Target, the penicillinase repressor from Bombilactobacillus: MKRLTRRETDIMHVLWNATEALSARDIAQANPEISQNTIQSLIKKLLDENFIKVDGFKSTGTIYTRKFVPNISEQEYFFTTVSKKSFQKYLTAFITDNNNARELQDLKTKVNKRLKELQ

Starting antibody Fv, numbered sequentially along each chain: VH: DVQLVESGGGLVQPGGSRKLSCAASGFTFSKFQMHWVRQAPEMGLEWVAYIFPGGGLAYYGDTVKGRFTISRDNPKNTLFLQMTSLRSEDTAMYYCARNHPVFGFPVRAMAYWGQGTSVTVSS VL: NIMLTQSPSSLAVSAGERVTMSCKSTQSLFRSLSNINYLAWYQQKPGQSPKLLIYWASIRDSGVPDRFTGSGSGTDFTLTINSVQPEDLAVYYCHQSYRGHTFGGGTKLEIK

Structure prediction before any mutation:
Amino acid sequence: MKRLTRRETDIMHVLWNATEALSARDIAQANPEISQNTIQSLIKKLLDENFIKVDGFKSTGTIYTRKFVPNISEQEYFFTTVSKKSFQKYLTAFITDNNNARELQDLKTKVNKRLKELQ
Amino acid sequence: DVQLVESGGGLVQPGGSRKLSCAASGFTFSKFQMHWVRQAPEMGLEWVAYIFPGGGLAYYGDTVKGRFTISRDNPKNTLFLQMTSLRSEDTAMYYCARNHPVFGFPVRAMAYWGQGTSVTVSS
Amino acid sequence: NIMLTQSPSSLAVSAGERVTMSCKSTQSLFRSLSNINYLAWYQQKPGQSPKLLIYWASIRDSGVPDRFTGSGSGTDFTLTINSVQPEDLAVYYCHQSYRGHTFGGGTKLEIK
């Protein structure tokens, strides 16, 4: 199974953005709209599907809890789950509906850099 | 246009407390990780804290851990830094900063900075 | 904790010269999962807030002139300014976001 649900994607975004391995409690604190029981269930699914892995433990006194890290990058997930046709459609919508000129200029700069490399 | 405006600085005695604010505009504030970074007079930059978009998870630099609390009010587009047990070495310009996404992906770098608010801890 | 050491601490050059400055990390900043070095460069002109120049070691932020080039990987990183301009007078900071966040001590660039 390669496609994440919305809830699973929310968890993965937290893990991809974190500069630390996160416990289940950390993940729940970053996703306050999701119940603790649901977080535990989603973590189990993500572990079973190898989207995350255990990397260390967090001590809370006499108890050690597992910490998790991503096992796939956000870029890798995106490029393995989105068809070229779908990507072009989303890219067009992203550009057309984007009101952030700095983001659009950044994209233009990267496209121009790549074009120069292909000369 | 993205704007970040810090306020709440000033003179404070050692051991005192101060709460800094950062008013954000020009972007969907609740979608972005936010940072505080400080700079002592004639010194380099020191990262202070960051907070996740949802507001429930935050991380701190070792020099401020246990004394400072970063928080956010997403409906009001405002970031806060609650400082307690202030020391002379906390004297600095305090900057609010936003992460820079590429295509919505986090870059883990700070592309947008406020002008800063000055905190002076002196007896 | 990851420490960043910048060198030199300061330098002065004439306009038009090439400038190279170093940032060295006590640990690798390369994350194989993403194929990214989590190292950024910032410029701080006198009296101003920092400005992002380079992220992911080598990618120029929008609006940053081509004369600024970031390079390096792992523990050793370089910022190069090809043909320095008078407006480049600033302190330059490197910043790691591989684990937590750390800034280097800065390199002060002066124009003779």
């Amino acid at each position: 199974m390669k496609r994440l649900t919305r809830r699973e994607t929310d968890i993965m975004h937290v893990l991809w953005n974190a500069t630390e391995a996160l416990s289940a409690r950390d993940i729940a604190q970053a996703n306050p709209e999701i119940s603790q029981n649901t977080i535990q269930s989603l973590i189990k699914k993500l572990l079973d599907e190898n989207f995350i892995k255990v990397d260390g433990f967090k001590s809370t006194g006499t108890i050690y809890t597992r910490k998790f890290v991503p096992n796939i990058s956000e870029q890798e997930y995106f490029f393995t789950t989105v068809s070229k046709k779908s990507f072009q459609k989303y890219l067009t919508a992203f550009i057309t509906d984007n009101n952030n000129a700095r983001e659009l200029q950044d994209l233009k700069t990267k496209v121009n850099k790549r074009l120069k490399e292909l000369q | 246009d993205v704007q970040l405006v810090e306020s709440g600085g000033g003179l404070v005695q050692p051991g005192g407390s101060r709460k800094l604010s950062c008013a954000a505009s020009g972007f969907t504030f609740s979608k972005f990780q936010m940072h505080w970074v400080r700079q002592a007079p004639e010194m380099g930059l020191e990262w202070v804290a960051y907070i996740f978009p949802g507001g429930g998870l935050a991380y701190y630099g070792d020099t401020v851990k246990g004394r400072f609390t970063i928080s956010r009010d997403n409906p009001k587009n405002t970031l806060f830094l609650q400082m307690t047990s202030l020391r002379s070495e906390d004297t600095a310009m305090y900057y609010c900063a936003r992460n820079h996404p590429v295509f919505g992906f986090p870059v883990r770098a700070m592309a947008y900075w406020g002008q800063g608010t000055s905190v002076t801890v002196s007896s | 904790n990851i420490m960043l050491t910048q060198s030199p601490s300061s330098l002065a050059v004439s306009a038009g010269e090439r400038v190279t400055m170093s940032c060295k990390s006590t640990q690798s900043l390369f994350r194989s999962l993403s194929n990214i070095n989590y190292l950024a460069w910032y410029q701080q002109k006198p009296g101003q807030s920092p400005k992002l120049l380079i992220y992911w070691a080598s990618i120029r932020d929008s609006g940053v002139p081509d004369r600024f080039t970031g390079s390096g990987s792992g523990t050793d990183f370089t910022l190069t300014i090809n043909s320095v301009q008078p407006e480049d007078l600033a302190v330059y900071y490197c910043h790691q976001s591989y684990r937590g966040h750390t800034f280097g001590g800065g390199t002060k660039l002066e124009i003779k």

All structures and binding outcomes here are computed predictions, with no experiment behind them.

Problem. Heavy-chain Y112, in CDR-H3, has no steady contact with the target. Is the Y112N design predicted to bind more strongly or more weakly than the start?

Solution. Neither; it is about equivalent. The asparagine makes no lasting contact either, which probably explains why. The start remains the running best.

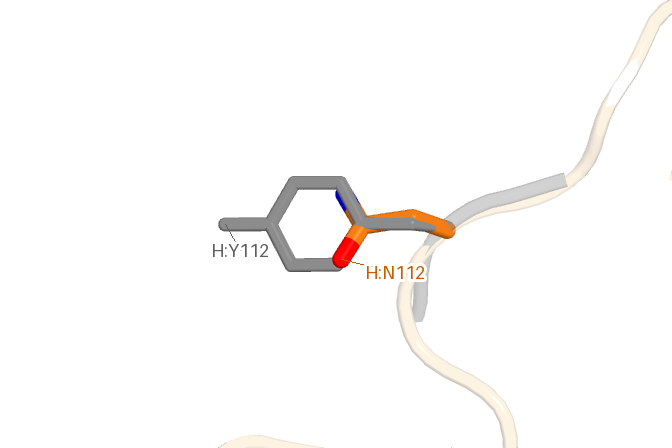
Heavy-chain Y112N, with the old side chain gray and the new one orange; target residues, blue in close-ups, are too distant to appear here. In every panel, a dashed line is a polar contact in that particular model; the text follows the consensus of the predictions, so the two can differ.

Problem. Heavy-chain F103, in CDR-H3, rests against target L107. Weaker or stronger: the predicted binding with F103Y?

Solution. Neither, so F103 stays. The tyrosine finds no steady partner, while heavy-chain P106 gains contact with target W16. The loss and gain may offset each other.

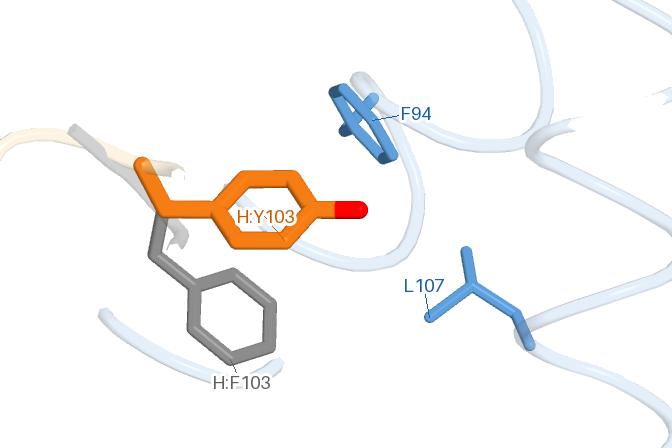
Heavy-chain F103Y with target F94 and L107.

Problem. Heavy-chain P106, in CDR-H3, lies against target N17, a helix residue. If we swap in P106S, does the modelled hold change?

Solution. Yes, it improves, and this design becomes the running best. The serine hydrogen-bonds to target N17, whose amide likely prefers a polar partner to a proline ring.

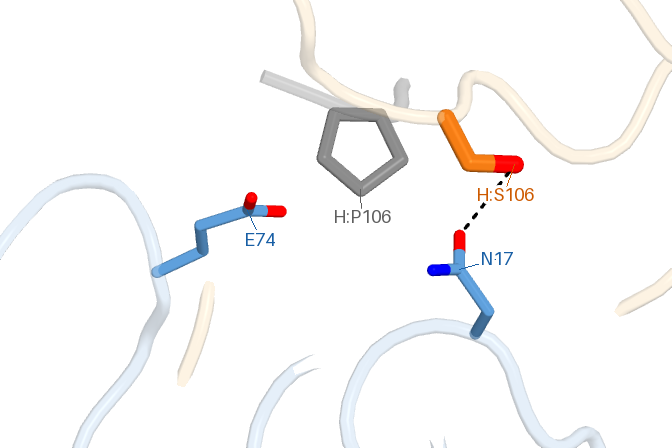
Heavy-chain P106S with target N17 and E74.

Problem. Heavy-chain L57, in CDR-H2, nestles among target L22, D26, Q29 and A30. In CDR-H3, heavy-chain S106 hydrogen-bonds to target N17, while heavy-chain R108 bonds to the backbone of target W16 and A18 and touches T19. With L57E, S106Q and R108H together, should we expect a stronger binder or a weaker one?

Solution. A far weaker one is predicted, and the mutations are dropped. The antibody cannot be placed reliably on the target. A negative charge near target D26 or the loss of arginine's bonds could be responsible, but the effects cannot be separated.

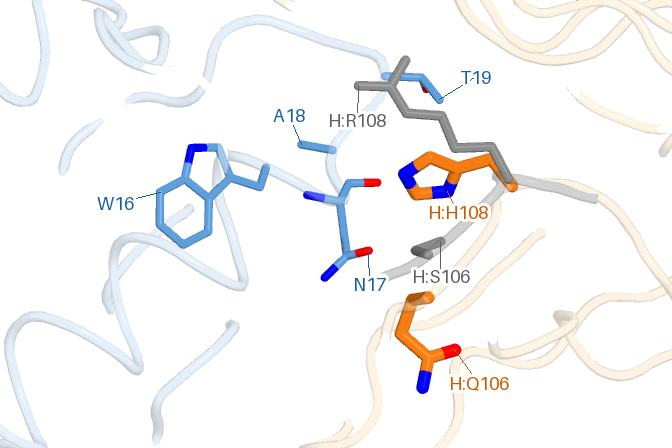
Heavy-chain R108H and S106Q, overlaid on the earlier pose, with target W16, N17, A18 and T19.

Problem. Heavy-chain G104, in CDR-H3, only grazes target E74. Weaker or stronger: the computed binding with G104F?

Solution. Neither, and glycine stays. The new ring reaches target F78 and Y90, but this extra packing brings no evident benefit.

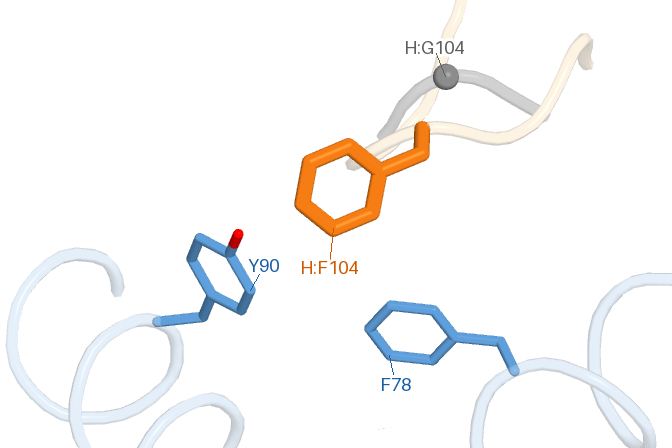
Heavy-chain G104F with target F78 and Y90.

Problem. Heavy-chain Y59, in CDR-H2, leans on target loop residues E20 and L22. Does Y59V alter the predicted grip?

Solution. Yes, it loosens, so Y59 stays. Valine merely brushes target E20 and is probably too short to cover the loop. Elsewhere, heavy-chain R108 loses its bond to target W16, and light-chain L33 leaves target S73. Gains do not appear to compensate: heavy-chain Y50 bonds to the backbone of target T19, light-chain H101 packs against that threonine, and heavy-chain F52 meets target N17.

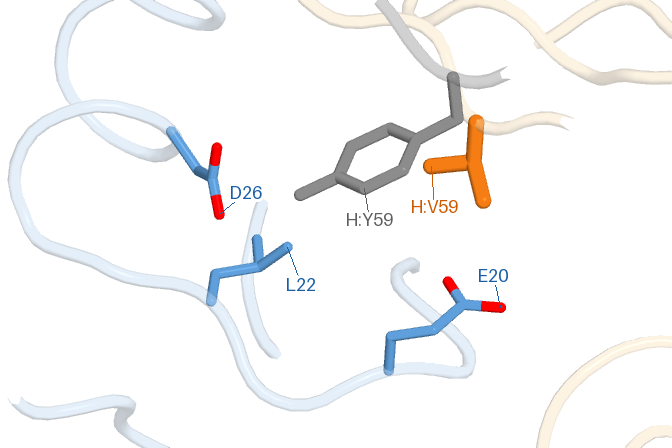
Heavy-chain Y59V with target E20, L22 and D26.

Problem. Heavy-chain L57 contacts target L22, D26, Q29 and A30, and heavy-chain R108 engages target W16, A18 and T19. Light-chain G100, in CDR-L3, hydrogen-bonds through its backbone to target T19. Is a design with heavy-chain L57D and R108M plus light-chain G100Y predicted to be stronger or weaker than the running best?

Solution. Much weaker, and it is set aside. No trustworthy pose emerges. Aspartate may suit leucine's site poorly, and methionine cannot donate arginine's hydrogen bonds, but no single mutation can be blamed.

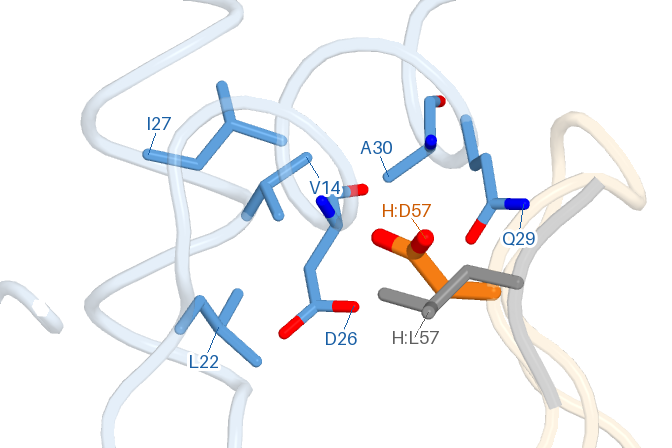
Heavy-chain L57D, overlaid on the earlier pose, with target V14, L22, D26, I27, Q29 and A30.

Problem. Light-chain S34, in CDR-L1, skims target S73 and Q75. Weaker or stronger: the modelled binding with S34D?

Solution. Stronger, and S34D joins the running best. Aspartate touches the same residues just as lightly, so the contacts do not explain the gain.

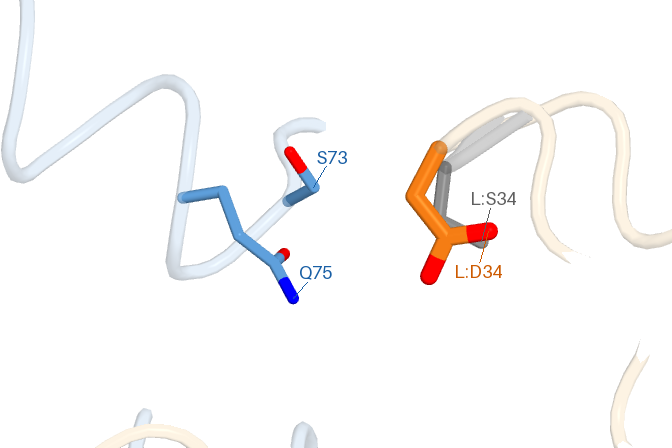
Light-chain S34D with target S73 and Q75, the old binder overlaid on the new pose.

Problem. Heavy-chain G104 grazes target E74, and heavy-chain F105 covers target helix residues E74, Q75, F78 and F79. The backbone of light-chain G100 bonds to target T19. If we swap in heavy-chain G104Q and F105S with light-chain G100F, does the expected hold differ?

Solution. Not really, and none is kept. Heavy-chain Q104 and S105 both bond through their backbones to target E74; that serine also bonds to target H13 and touches W16 and N17. Heavy-chain S106 loses its bond to target N17. Light-chain F100 keeps the backbone bond and adds contact with target E20. Heavy-chain F103 now covers target E74, Q75 and F78, perhaps standing in for the missing ring.

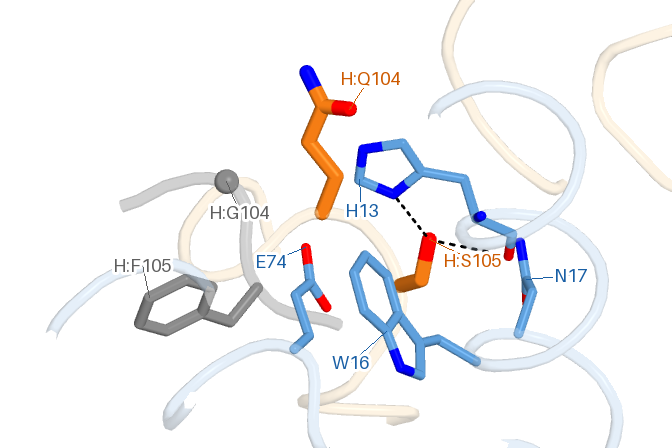
Heavy-chain F105S and G104Q with target H13, W16, N17 and E74, the old binder overlaid on the new pose.

Problem. Heavy-chain Q33 (CDR-H1) scarcely reaches target N17, heavy-chain P101 (CDR-H3) has no steady target contact, and light-chain H101 (CDR-L3) brushes target T19. Which better describes the prediction for heavy-chain Q33V and P101K with light-chain H101F: stronger binding or weaker?

Solution. Stronger, and all three enter the running best. The valine packs against target N17 and the phenylalanine against target T19, while the lysine makes no lasting contact. Snugger packing plausibly helps, though the credit belongs to the set.

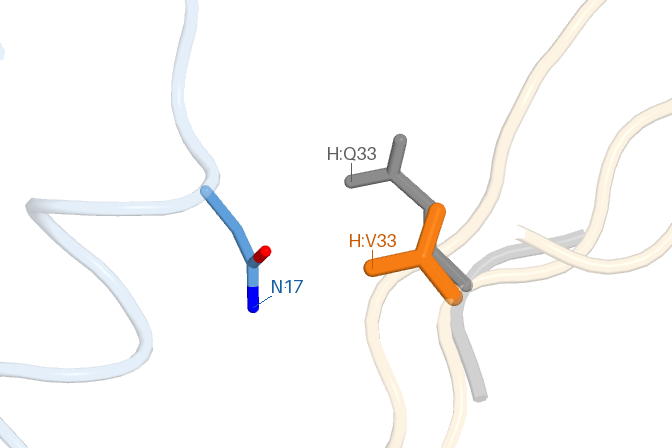
Heavy-chain Q33V with target N17.

Problem. Heavy-chain V33 rests on target N17, which heavy-chain N99 (CDR-H3) only grazes. Heavy-chain G54 (CDR-H2) skims target A30 and P32. Weaker or stronger: the predicted binding with V33I, G54A and N99L?

Solution. Neither, so the running best stands. The alanine settles against target P32, while isoleucine and leucine repeat their predecessors' contacts. The interface probably changes too little to matter.

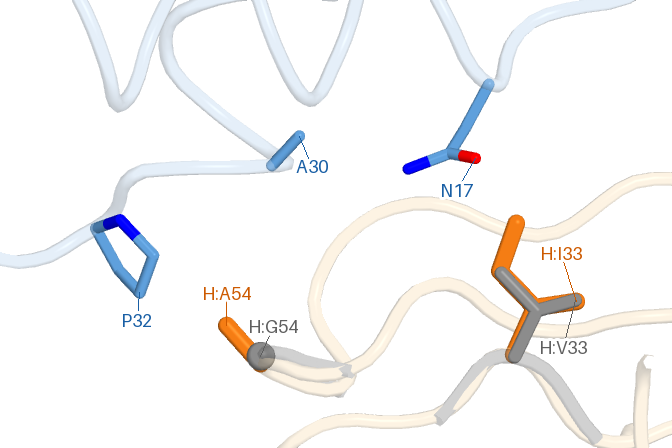
Heavy-chain G54A and V33I with target N17, A30 and P32, the old binder overlaid on the new pose.

Problem. Light-chain W56, in CDR-L2, makes glancing contact with target Q75. Does W56Q change the computed hold?

Solution. Not appreciably, and W56 stays. The pose shifts and glutamine has no steady target contact, suggesting that the tryptophan contributes little.

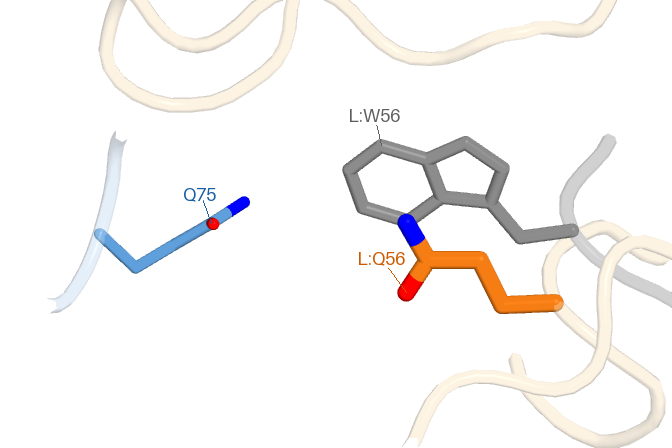
Light-chain W56Q with target Q75.

Problem. Heavy-chain L57 sits against target L22 and the helix bearing D26, Q29 and A30. Is L57S alone expected to give a stronger binder or a weaker one?

Solution. A far weaker one, so leucine stays. The pose shifts, and serine contacts only target A30. It is likely too small and polar to fill the site.

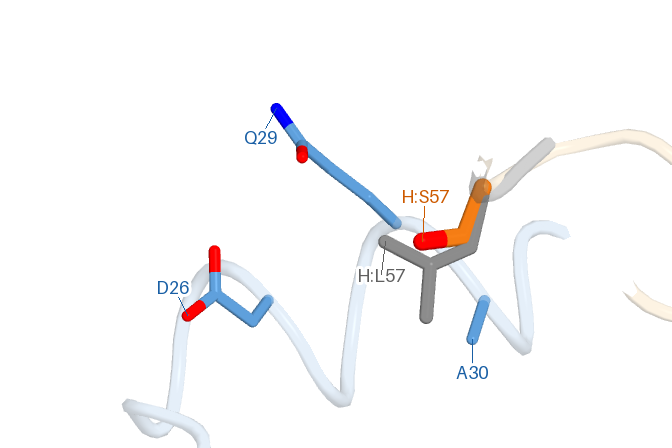
Heavy-chain L57S with target D26, Q29 and A30, the old binder overlaid on the new pose.

Problem. Heavy-chain G104 still grazes target E74. Weaker or stronger: the modelled binding with G104F, now made in the current running best?

Solution. Neither, and it is not kept. The ring again meets target F78 and Y90. Heavy-chain S106 loses its bond to target N17 as heavy-chain R108 gains packing there, possibly an even trade.

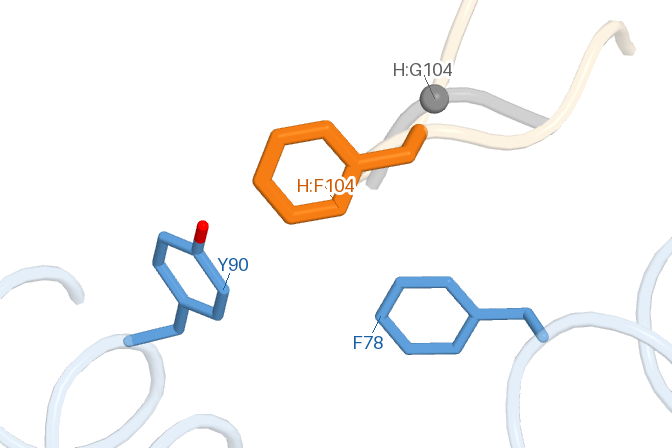
Heavy-chain G104F with target F78 and Y90, the old binder overlaid on the new pose.

Problem. Heavy-chain N99 only just touches target N17. If we swap in N99Q, is the predicted hold any different?

Solution. Not really, so N99 stays. The longer glutamine hydrogen-bonds to target N17, but the bond may only repay the cost of taking its amide out of water.

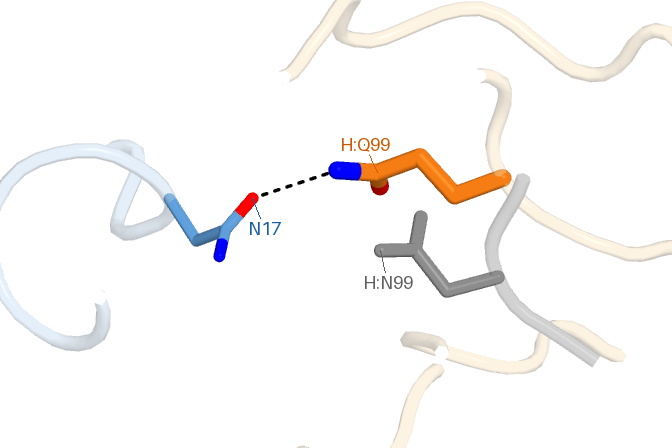
Heavy-chain N99Q with target N17.

Problem. Heavy-chain L57 packs against target L22, D26, Q29 and A30. Is the L57F design predicted to bind more strongly or more weakly than the running best?

Solution. Far more weakly, and leucine is retained. Phenylalanine touches the same residues, so the contacts alone do not explain the loss. Since serine also fares badly, as do the combinations containing glutamate or aspartate, the site may need leucine's shape as well as its nonpolar character.

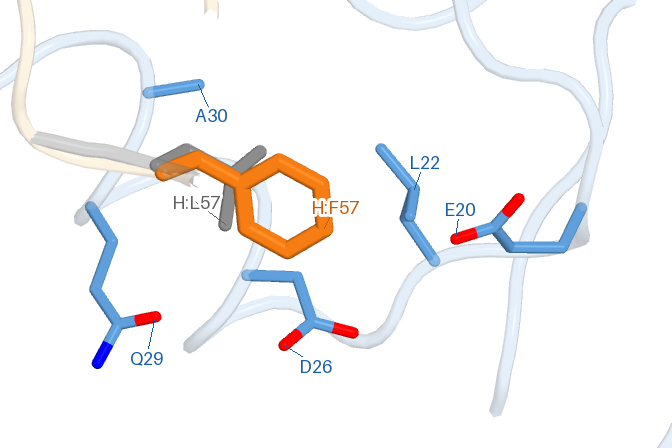
Heavy-chain L57F with target E20, L22, D26, Q29 and A30.

The best design overall carries heavy-chain Q33V, P101K and P106S with light-chain S34D and H101F. Its interface is modelled with confidence, and it is predicted to bind far better than the start.

Final sequence: VH: DVQLVESGGGLVQPGGSRKLSCAASGFTFSKFVMHWVRQAPEMGLEWVAYIFPGGGLAYYGDTVKGRFTISRDNPKNTLFLQMTSLRSEDTAMYYCARNHKVFGFSVRAMAYWGQGTSVTVSS VL: NIMLTQSPSSLAVSAGERVTMSCKSTQSLFRSLDNINYLAWYQQKPGQSPKLLIYWASIRDSGVPDRFTGSGSGTDFTLTINSVQPEDLAVYYCHQSYRGFTFGGGTKLEIK

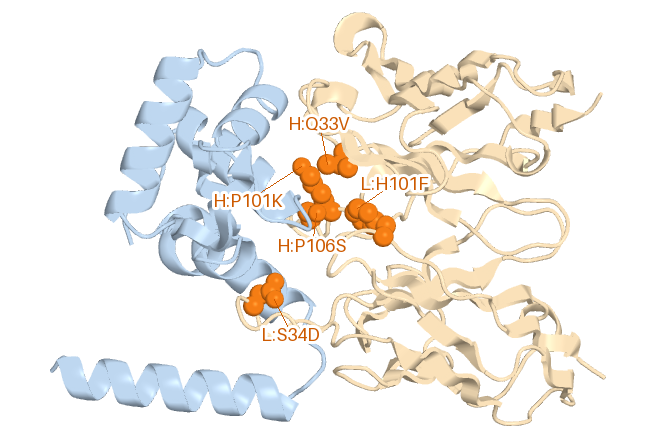
The final complex, with the target pale blue, the binder pale orange and side chains that differ from the start as orange spheres.

Against this target, the predictions favor a close fit around target N17 through E20. Target N17 takes a small hydrogen-bonding partner, heavy-chain S106, and nonpolar packing from heavy-chain V33 and F52, though the serine's bond can be lost without cost when other contacts form. Heavy-chain R108 bonds to the backbone of target A18 and joins light-chain F101 and the light-chain G100 backbone around target T19. Over target E20, the large ring of heavy-chain Y59 is preferred to valine.

Beyond that stretch, the sharpest predicted preference is for leucine at heavy-chain 57, against target L22, D26, Q29 and A30. Light-chain L33 lies along target P70 through S73, and aspartate is favored at light-chain 34 for unclear reasons. Heavy-chain F105 supplies an aromatic ring to target E74, Q75 and F78, a role a neighboring ring may be able to assume.

The predictions argue against replacing heavy-chain L57 or shortening heavy-chain Y59. They also suggest caution with heavy-chain R108, although it is only ever changed alongside L57. Extra bulk at heavy-chain 104 or an extra hydrogen bond from heavy-chain 99 adds contact without improving predicted binding.